Interviewer: The target is a tetratricopeptide repeat protein from Planktothrix sp., and the binder is an antibody Fv with a heavy chain (HC) and a light chain (LC), each numbered sequentially.
Target sequence: MNSRLGLIALFTLLTSLTLTIPSPLLLGKKFERGNRVFAQTVTERKAEADRLFNQGIQQYTTSQYQAAIQSWETALNIYREIGDRNGEGNTLNNLGNAYYSLGQYQKAIEFYQQSLT
Starting design: VH: QVKLQQSGAEFVKAGASVKLSCKTSGYTILLFLIHWVKQSPGQGLEWIGEILPIGNMKNYNQKFKGKATLTVDKSSSTAYMHLNSLTSEDSAVYYCTSTYYIDESWGQGTTVTVSS VL: DIELTQSPLSLPVSLGDQASISCTSSQSLLLDNGKSGLHWYLQKPGQSPKLLIYTESNRASGVPDRFSGSGSGTDFTLKISRVEAADLGIYFCSQSYKLPFTFGGGTKLEIK

Predicted complex (target, then binder):
Amino acid sequence: MNSRLGLIALFTLLTSLTLTIPSPLLLGKKFERGNRVFAQTVTERKAEADRLFNQGIQQYTTSQYQAAIQSWETALNIYREIGDRNGEGNTLNNLGNAYYSLGQYQKAIEFYQQSLT
Amino acid sequence: QVKLQQSGAEFVKAGASVKLSCKTSGYTILLFLIHWVKQSPGQGLEWIGEILPIGNMKNYNQKFKGKATLTVDKSSSTAYMHLNSLTSEDSAVYYCTSTYYIDESWGQGTTVTVSS
Amino acid sequence: DIELTQSPLSLPVSLGDQASISCTSSQSLLLDNGKSGLHWYLQKPGQSPKLLIYTESNRASGVPDRFSGSGSGTDFTLKISRVEAADLGIYFCSQSYKLPFTFGGGTKLEIK
């Protein structure tokens, strides 16, 4: 069986993420300025990134390195999206650790270098 | 290219410890995977372990766990290997190597001679 | 641990001869890319080992094309088409497929 079905989460979930933004509910309720809605969205995005970050730790400590990479790559994208530099740096370092544990040393170095900037 | 300068020969009694050094020049040590290799009399080669300074990650050959400890001083670009509880079986030439992509450099080796 | 067995242990040659050195692994070293994590080193007298061939068949920088490597996942060959004096020394195969990394016992290339 082709593993393309395993990565389909990218396309469906991305469009579903835009659909799961509670914009219809928020559109029906006029909150204060958009700054407040933006702050709630950032808070929800950070919580999801933190969940994925911790999931990656559990996967890593049970030697599920490929699964950890997937969790941490997703967390990294979110941390970058919301500008969370601490989350970004920690996630990059952990990606380095996962690639090192897989024996992909040059890939590990690339992630470690990113974590230092 | 990276040059690795290793510390001088060691002549020690059984039971002692020794700390070997491997200093990089021309580059920071951060980006290189540093390996240590033992060459026994009769020219056998054994991989002792490795350290990746930028991630502070290490791997040891199980045979050398408890015998060897790998460290790095990033500020001086110097890798170290500490060997404890030396016996005559530890008498060998010890090499450090650096690897970055396909580029590989070897130090000149440090001879350790353990007397009973 | 992956055991690498080299043959011959000593290979006497005349300058200009072709030389062939064998390395056999106790298990497959085949990577996902169709090549093996098997490397060749030359240690000249009084010197540290130097990388000649990496990943089965790729020559390291500055290595003459008279050196070639080939293999089949478990059985590997280093060939030297025309031996020169600078080629004399001890040849080692090594594997980086699985920890701990291991070396073959060496093949001494020497003058008859």
């Amino acid at each position: 069986m082709n593993s393309r079905l395993g990565l389909i989460a990218l396309f469906t979930l991305l469009t579903s993420l835009t659909l799961t933004i509670p914009s219809p509910l928020l559109l029906g309720k006029k909150f204060e300025r958009g700054n407040r809605v933006f702050a709630q969205t950032v808070t929800e995005r950070k919580a999801e990134a933190d969940r994925l970050f911790n999931q990656g730790i559990q996967q890593y400590t049970t030697s599920q390195y490929q699964a950890a990479i997937q969790s941490w790559e997703t967390a990294l994208n979110i941390y970058r999206e919301i500008g969370d530099r601490n989350g970004e740096g920690n996630t990059l370092n952990n990606l380095g650790n996962a690639y090192y544990s897989l024996g992909q040393y040059q890939k590990a170095i690339e992630f470690y270098q990113q974590s230092l900037t | 290219q990276v040059k690795l300068q290793q510390s001088g020969a060691e002549f020690v009694k059984a039971g002692a410890s020794v700390k070997l050094s491997c200093k990089t020049s021309g580059y920071t040590i951060l980006l290189f995977l540093i390996h240590w290799v033992k060459q026994s009399p009769g020219q056998g080669l054994e991989w002792i372990g490795e350290i990746l300074p930028i991630g502070n990650m290490k791997n040891y050959n199980q045979k050398f766990k408890g015998k060897a400890t790998l460290t790095v001083d990033k500020s001086s670009s110097t890798a170290y290997m500490h060997l404890n509880s030396l016996t005559s079986e530890d008498s060998a030439v010890y090499y450090c190597t650096s690897t970055y992509y396909i580029d590989e450099s070897w130090g000149q080796g440090t001879t350790v001679t353990v007397s009973s | 641990d992956i055991e690498l067995t080299q043959s011959p242990l000593s290979l006497p040659v005349s300058l200009g001869d072709q030389a062939s050195i064998s390395c056999t692994s106790s298990q497959s070293l085949l990577l996902d890319n169709g090549k093996s994590g098997l490397h060749w080193y030359l240690q000249k007298p009084g010197q540290s080992p130097k990388l000649l061939i990496y990943t089965e068949s790729n020559r390291a920088s500055g290595v003459p094309d008279r050196f070639s490597g080939s293999g089949s996942g478990t059985d590997f060959t280093l060939k030297i088409s025309r031996v020169e004096a600078a080629d004399l020394g001890i040849y080692f195969c090594s594997q980086s497929y699985k920890l701990p990394f291991t070396f073959g016992g060496g093949t001494k290339l020497e003058i008859k």

Designer: Structures and outcomes alike are computed, not measured: the effect of each sequence change is inferred from how a structure prediction model rates the interface.

Interviewer: Step one makes HC I54V/Y101D in the starting design. Could that cost the binder some of its grip on the target?

Designer: Yes, the predicted grip loosens greatly, so the starting design stays the best. Ile54, in CDR-H2, lies against the target's Tyr112, Gln113 and Leu116. Tyr101, in CDR-H3, rests on the target's Gln106 and hydrogen-bonds to its Glu110. With both changed, the model finds no placement it trusts. Valine is smaller than isoleucine, so it may fill that greasy patch less well, but the two mutations can't be separated.

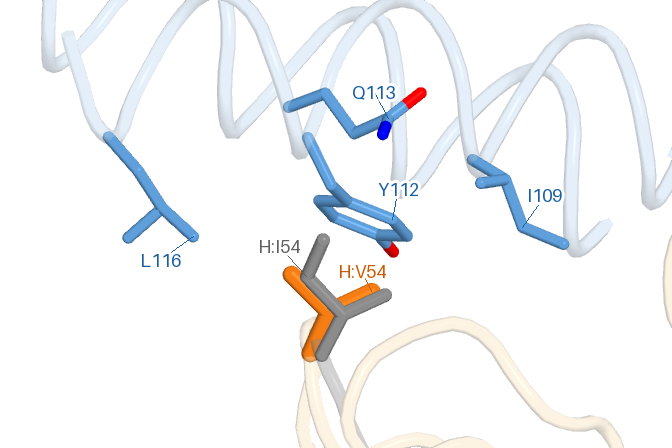
HC I54V near the target's Ile109, Tyr112, Gln113 and Leu116, with the old side chain gray, the new one orange and the target's residues blue. Throughout, dashed lines are the polar contacts of just the one model drawn; the discussion ignores those that don't recur across predictions.

Interviewer: Step two tries HC L33I/M57W/Y101W, again on the starting design. Is binding tightened or loosened?

Designer: Loosened, and by a lot, the model predicts; the starting design remains the best. Leu33, in CDR-H1, sits against the target's Tyr105, and Met57, in CDR-H2, against its Asn97 and Tyr100. Tyr101 has the contacts I just described. None can be traced in the variant, whose pose is unreliable. Two bulky tryptophans may be more than this surface accommodates, though the isoleucine came along with them.

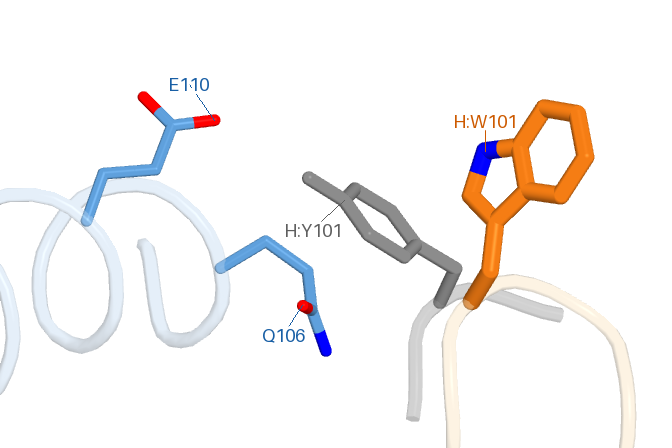
HC Y101W near the target's Gln106 and Glu110.

Interviewer: Step three pairs HC I102T with LC L99P. Does that weaken binding?

Designer: No, it is predicted to strengthen it, and the variant becomes the best design so far. The contacts don't say why. Ile102, in CDR-H3, and LC Leu99, in CDR-L3, have no lasting contact with the target. Afterwards Thr102 only grazes the target's Leu7 and Pro99 still touches nothing. The pose shifts, and HC Asn59 even loses its packing against the target's Tyr100.

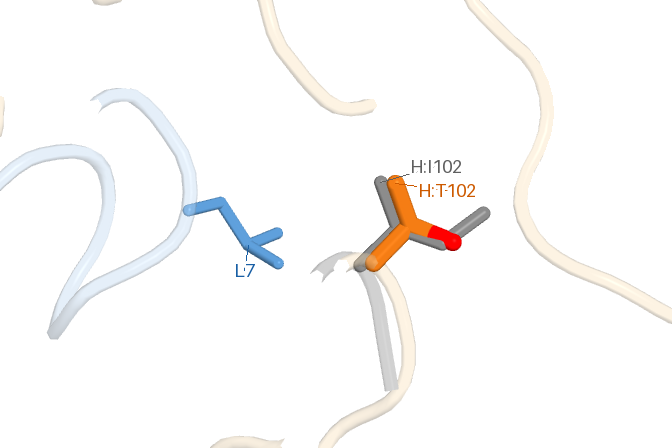
HC I102T near the target's Leu7.

Interviewer: Step four builds on that with HC G55S/D103R and LC G37L/P99D. Is this variant likely to gain or lose affinity for the target?

Designer: Likely to lose a great deal, by prediction, so step three's design is kept. Beforehand, HC Gly55 lightly touches the target's Asn97 and Tyr112, and HC Asp103 brushes its Leu7. LC Gly37 and Pro99 touch nothing. Afterwards no dependable pose emerges. Both glycines gain side chains, which could crowd their surroundings, but four mutations arrive together and none can be singled out.

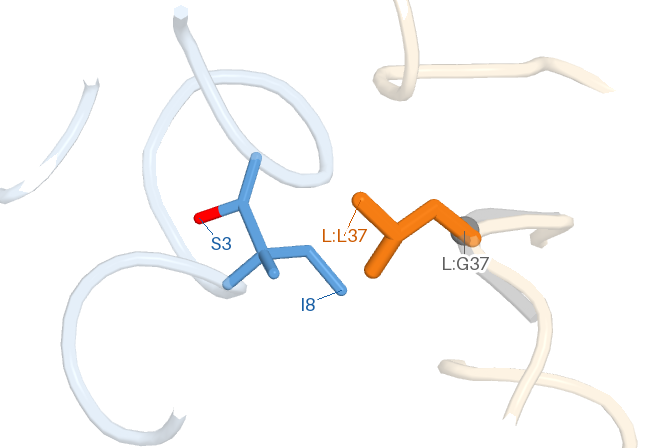
LC G37L near the target's Ser3 and Ile8.

Interviewer: Step five takes the best design so far and adds HC T102R and LC S96N. Could this cost it some grip?

Designer: Yes, the grip is expected to loosen, though not as drastically as in step four. The mutations are dropped. Thr102 had grazed the target's Leu7, and LC Ser96, in CDR-L3, had rested against its Arg4. Arg102 and Asn96 hold on to neither in a rather different pose. Losing both contacts fits the weaker prediction, without showing which mutation matters more.

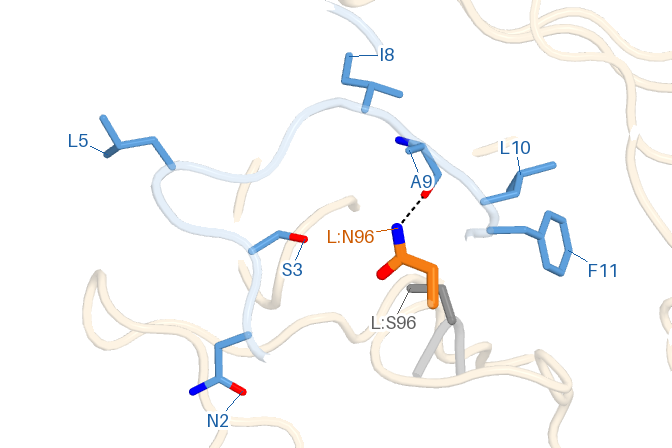
LC S96N near the target's Asn2, Ser3, Leu5, Ile8, Ala9, Leu10 and Phe11.

Interviewer: Step six puts HC L33G/Y101E and LC S96H into the best design so far. Tighter or looser?

Designer: Much looser, by the look of the model, and the best design stands. Leu33 is against the target's Tyr105, Tyr101 now lies on its Leu10, and LC Ser96 sits by its Arg4. The variant yields no pose worth reading. Glycine has no side chain to offer Tyr105, which may contribute, but the other two changes could matter as well.

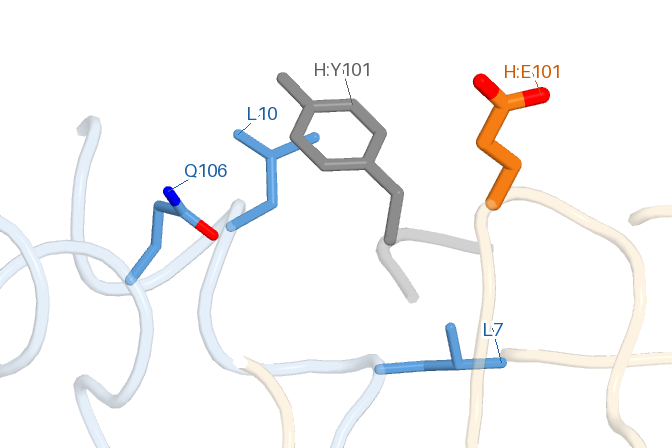
HC Y101E near the target's Leu7, Leu10 and Gln106.

Interviewer: Step seven is HC L33S/E104V, on the same best design. Does it weaken binding?

Designer: Yes, severely, according to the prediction, so nothing is carried forward. Leu33 again starts against the target's Tyr105, while Glu104, in CDR-H3, just touches its Leu5. The model then loses confidence in any arrangement. Serine is small and polar, a poor stand-in for a greasy side chain facing an aromatic ring, though Val104 may share the blame.

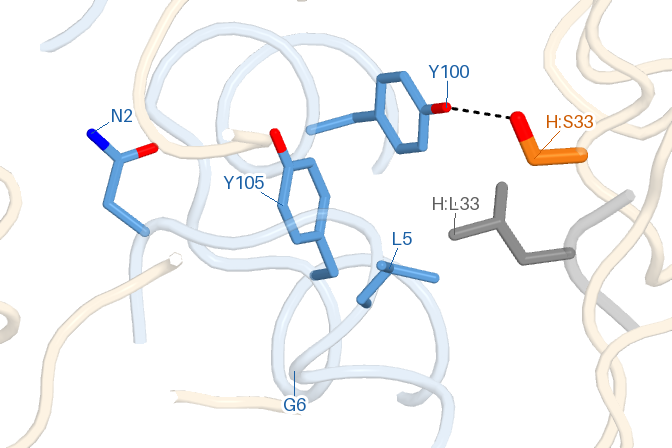
HC L33S near the target's Asn2, Leu5, Gly6, Tyr100 and Tyr105.

Interviewer: Step eight brings HC L31I/L52R and LC Y97F to the best design so far. Would you expect affinity to be gained or lost?

Designer: Lost, and heavily, in the model's estimate; the best design is unchanged. Leu31, in CDR-H1, packs against the target's Gln113. Leu52, in CDR-H2, covers its Tyr100 and Ile109, and LC Tyr97 skims its Met1. No trustworthy pose survives. Arginine would bring a positive charge to a greasy spot beside Ile109, a plausible cause, though not an isolated one.

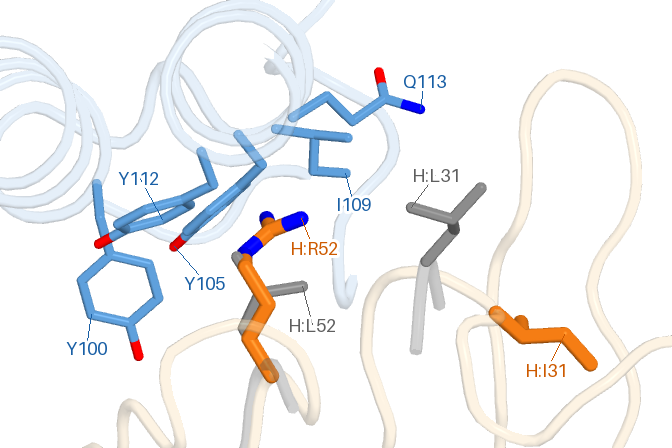
HC L52R and L31I near the target's Tyr100, Tyr105, Ile109, Tyr112 and Gln113.

Interviewer: Step nine combines HC L33I/K58R/T97S with LC Y54D in the best design so far. Could the binder lose grip?

Designer: Yes, a large loss of grip is predicted, and the set is discarded. Leu33 sits on the target's Tyr105, Lys58 lightly meets its Tyr100, and LC Tyr54, a framework residue, lies against its Leu7. Thr97 has no lasting contact. The new pose can't be relied on. Aspartate would set a charge where an aromatic ring met Leu7, which may hurt, but the other changes aren't ruled out.

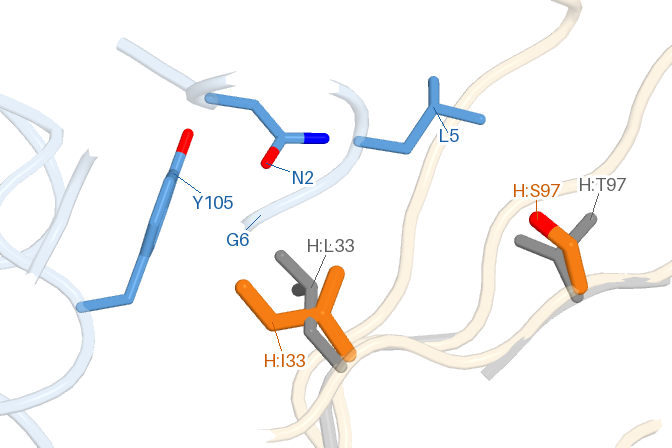
HC L33I and T97S near the target's Asn2, Leu5, Gly6 and Tyr105.

Interviewer: Step ten makes HC T28S/L31Y/L33V/D103Y in the best design so far. Is binding tightened or loosened?

Designer: Tightened, the model suggests, and this becomes the new best design. Tyr31 keeps the target's Gln113 and adds its Ile109, while Val33 still packs against its Tyr105. Position 28 touches nothing before or after, and Tyr103 gives up Asp103's faint contact with Leu7. The larger, aromatic Tyr31 probably covers more of the target, but the gain belongs to the set as a whole.

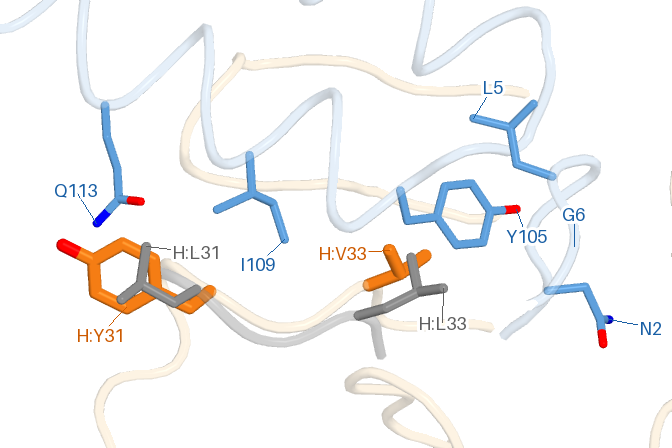
HC L31Y and L33V near the target's Asn2, Leu5, Gly6, Tyr105, Ile109 and Gln113.

Interviewer: Step eleven starts from there, with HC E50D and LC L31Y/D32T/N33D. Does it weaken binding?

Designer: Yes, a plain weakening is predicted, so step ten's design stays. Yet Asp50, in CDR-H2, keeps Glu50's hydrogen bonds to the target's Tyr100 and Tyr105 and adds one from its own backbone to Tyr100. HC His35, Met57 and Tyr101 also gain contacts. LC position 31 merely swaps faint touches, and LC 32 and 33 make none. HC Ile54 does lose the target's Gln113, but overall the contacts don't account for the result.

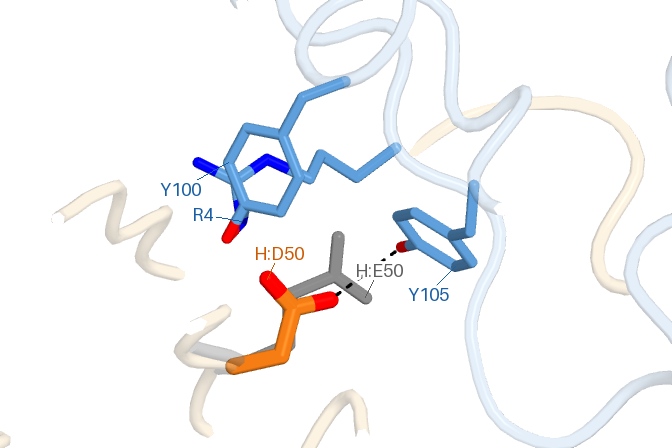
HC E50D near the target's Arg4, Tyr100 and Tyr105.

Interviewer: Step twelve tries HC F32Q/Y101E and LC Y54N on the best design so far. Likely to gain or lose affinity?

Designer: Likely to gain, by prediction, and the variant is carried forward as the new best. The contacts offer no explanation: HC Tyr101 had packed on the target's Gln106, and Glu101 only brushes it. HC position 32 and LC position 54 touch nothing before or after, and the pose shifts. Glu101 was also in step six's losing set, so its effect may depend on its company.

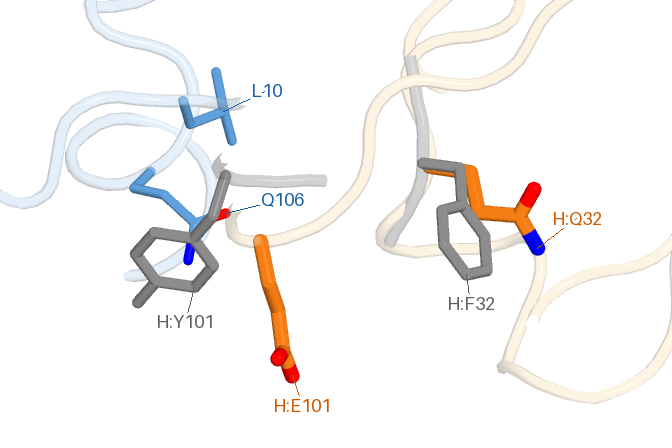
HC Y101E and F32Q near the target's Leu10 and Gln106.

Interviewer: Step thirteen puts HC M57L/T102L into that design. Could it cost some grip?

Designer: Yes, a great deal of grip, the model predicts, so the best design holds its place. Met57 packs against the target's Asn97 and Tyr100. Leu57 keeps Tyr100 and picks up Tyr112, but lets go of Asn97. Position 102 has no steady contact either way. Methionine is longer, which may help it reach Asn97, though Leu102 could also be at fault.

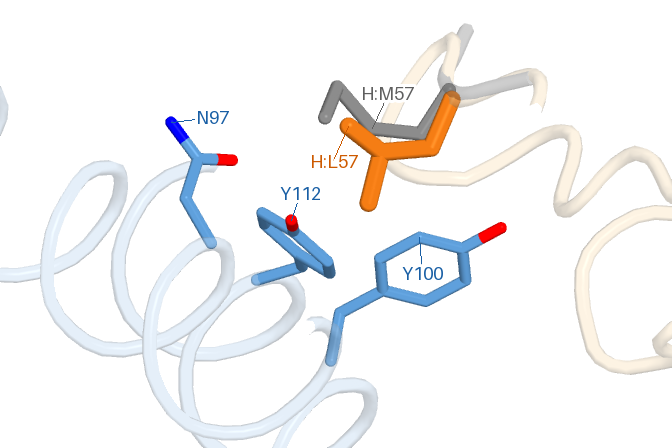
HC M57L near the target's Asn97, Tyr100 and Tyr112.

Interviewer: Step fourteen makes HC I54L/N59T and LC D32Y in the best design so far. Tightened or loosened?

Designer: Loosened considerably, by the model's reckoning, and the mutations are not kept. Ile54 covers the target's Tyr112, Gln113 and Leu116, whereas Leu54 meets Ile109 and Tyr112 instead. Thr59 gains a hydrogen bond to Tyr100, where Asn59 had only a faint touch, and LC position 32 contacts nothing. Leucine is just as greasy but branches differently, so shape may matter here.

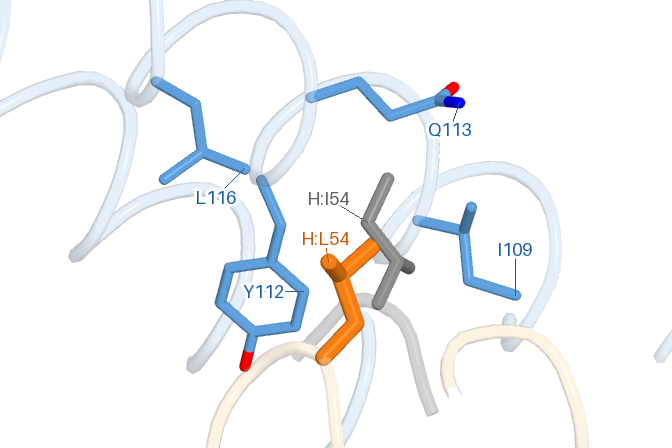
HC I54L near the target's Ile109, Tyr112, Gln113 and Leu116.

Interviewer: Step fifteen changes only the light chain of the best design so far: LC L31I/D32Y/Y97D. Does that weaken binding?

Designer: No, predicted binding looks about the same, and the best design is left as it was. None of these residues has a steady contact with the target before or after, even though the pose shifts. That distance probably explains the indifference.

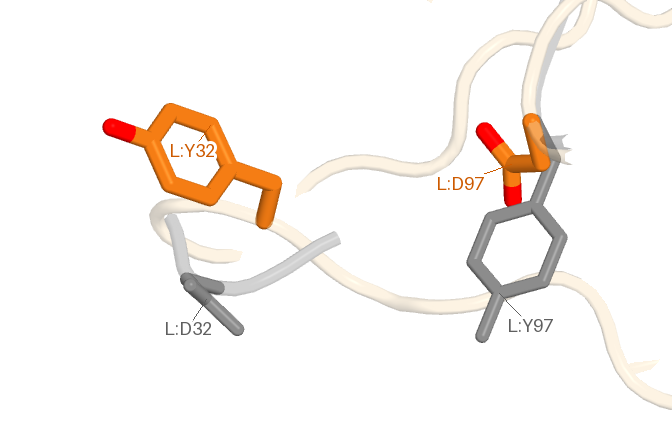
LC D32Y and Y97D, with no target residue close enough to be drawn.

Interviewer: Step sixteen applies HC I54H/M57W/K58Q/E101M to the best design so far. Is affinity likely to rise or fall?

Designer: Fall, and sharply, the model predicts, so step twelve's design stays in place. Ile54 and Met57 hold the contacts already described, Lys58 lightly touches the target's Tyr100, and Glu101 its Gln106. The variant gives no credible pose. Histidine is more polar than isoleucine and may suit the greasy patch poorly, but four mutations came at once.

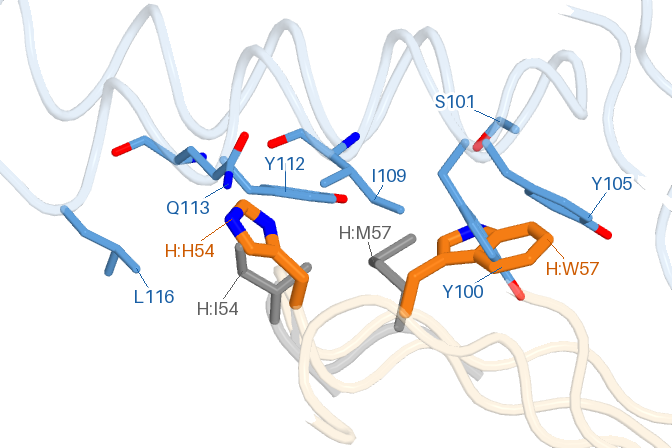
HC M57W and I54H near the target's Tyr100, Ser101, Tyr105, Ile109, Tyr112, Gln113 and Leu116.

Interviewer: So which design ends up best?

Designer: Step twelve's, predicted to bind far better than the starting design, with moderate confidence in its interface. Whether it really binds is unknown.
Final design: VH: QVKLQQSGAEFVKAGASVKLSCKTSGYSILYQVIHWVKQSPGQGLEWIGEILPIGNMKNYNQKFKGKATLTVDKSSSTAYMHLNSLTSEDSAVYYCTSTYETYESWGQGTTVTVSS VL: DIELTQSPLSLPVSLGDQASISCTSSQSLLLDNGKSGLHWYLQKPGQSPKLLINTESNRASGVPDRFSGSGSGTDFTLKISRVEAADLGIYFCSQSYKPPFTFGGGTKLEIK

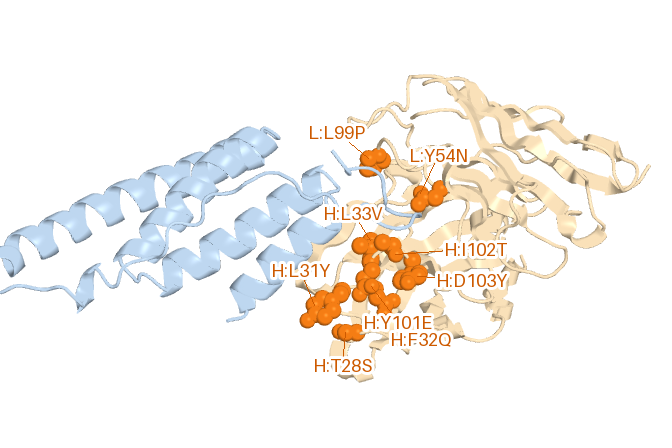
The whole final complex, with the target pale blue, the binder pale orange and the side chains that differ from the start shown as orange spheres.

Interviewer: What does this target want from a binder?

Designer: The predictions favor a heavy chain that lays greasy and aromatic side chains over the target's helices, around Tyr100, Tyr105, Ile109, Tyr112, Gln113 and Leu116.

In CDR-H2, they favor keeping Ile54: valine, leucine and histidine all came in sets that lost heavily. Met57 looks similar, with leucine and tryptophan both in losing sets. Leu52 is best left greasy, though arginine was its only test. Glu50 supplies hydrogen bonds to Tyr100 and Tyr105, and aspartate keeps them without a predicted benefit.

In CDR-H1, tyrosine at 31 and valine at 33 belong to a winning set. Position 33 seems to want a modest greasy side chain; glycine and serine fell in losing sets, as did isoleucine, so the fit may be subtle.

CDR-H3 position 101 is less clear, since glutamate appears in both a winning and a losing set. The light chain has no steady contact in the final pose, and one set of changes there made no difference. Above all, avoid putting charge or extra polarity into the greasy CDR-H2 contacts, and don't count on an added hydrogen bond to make up for lost packing.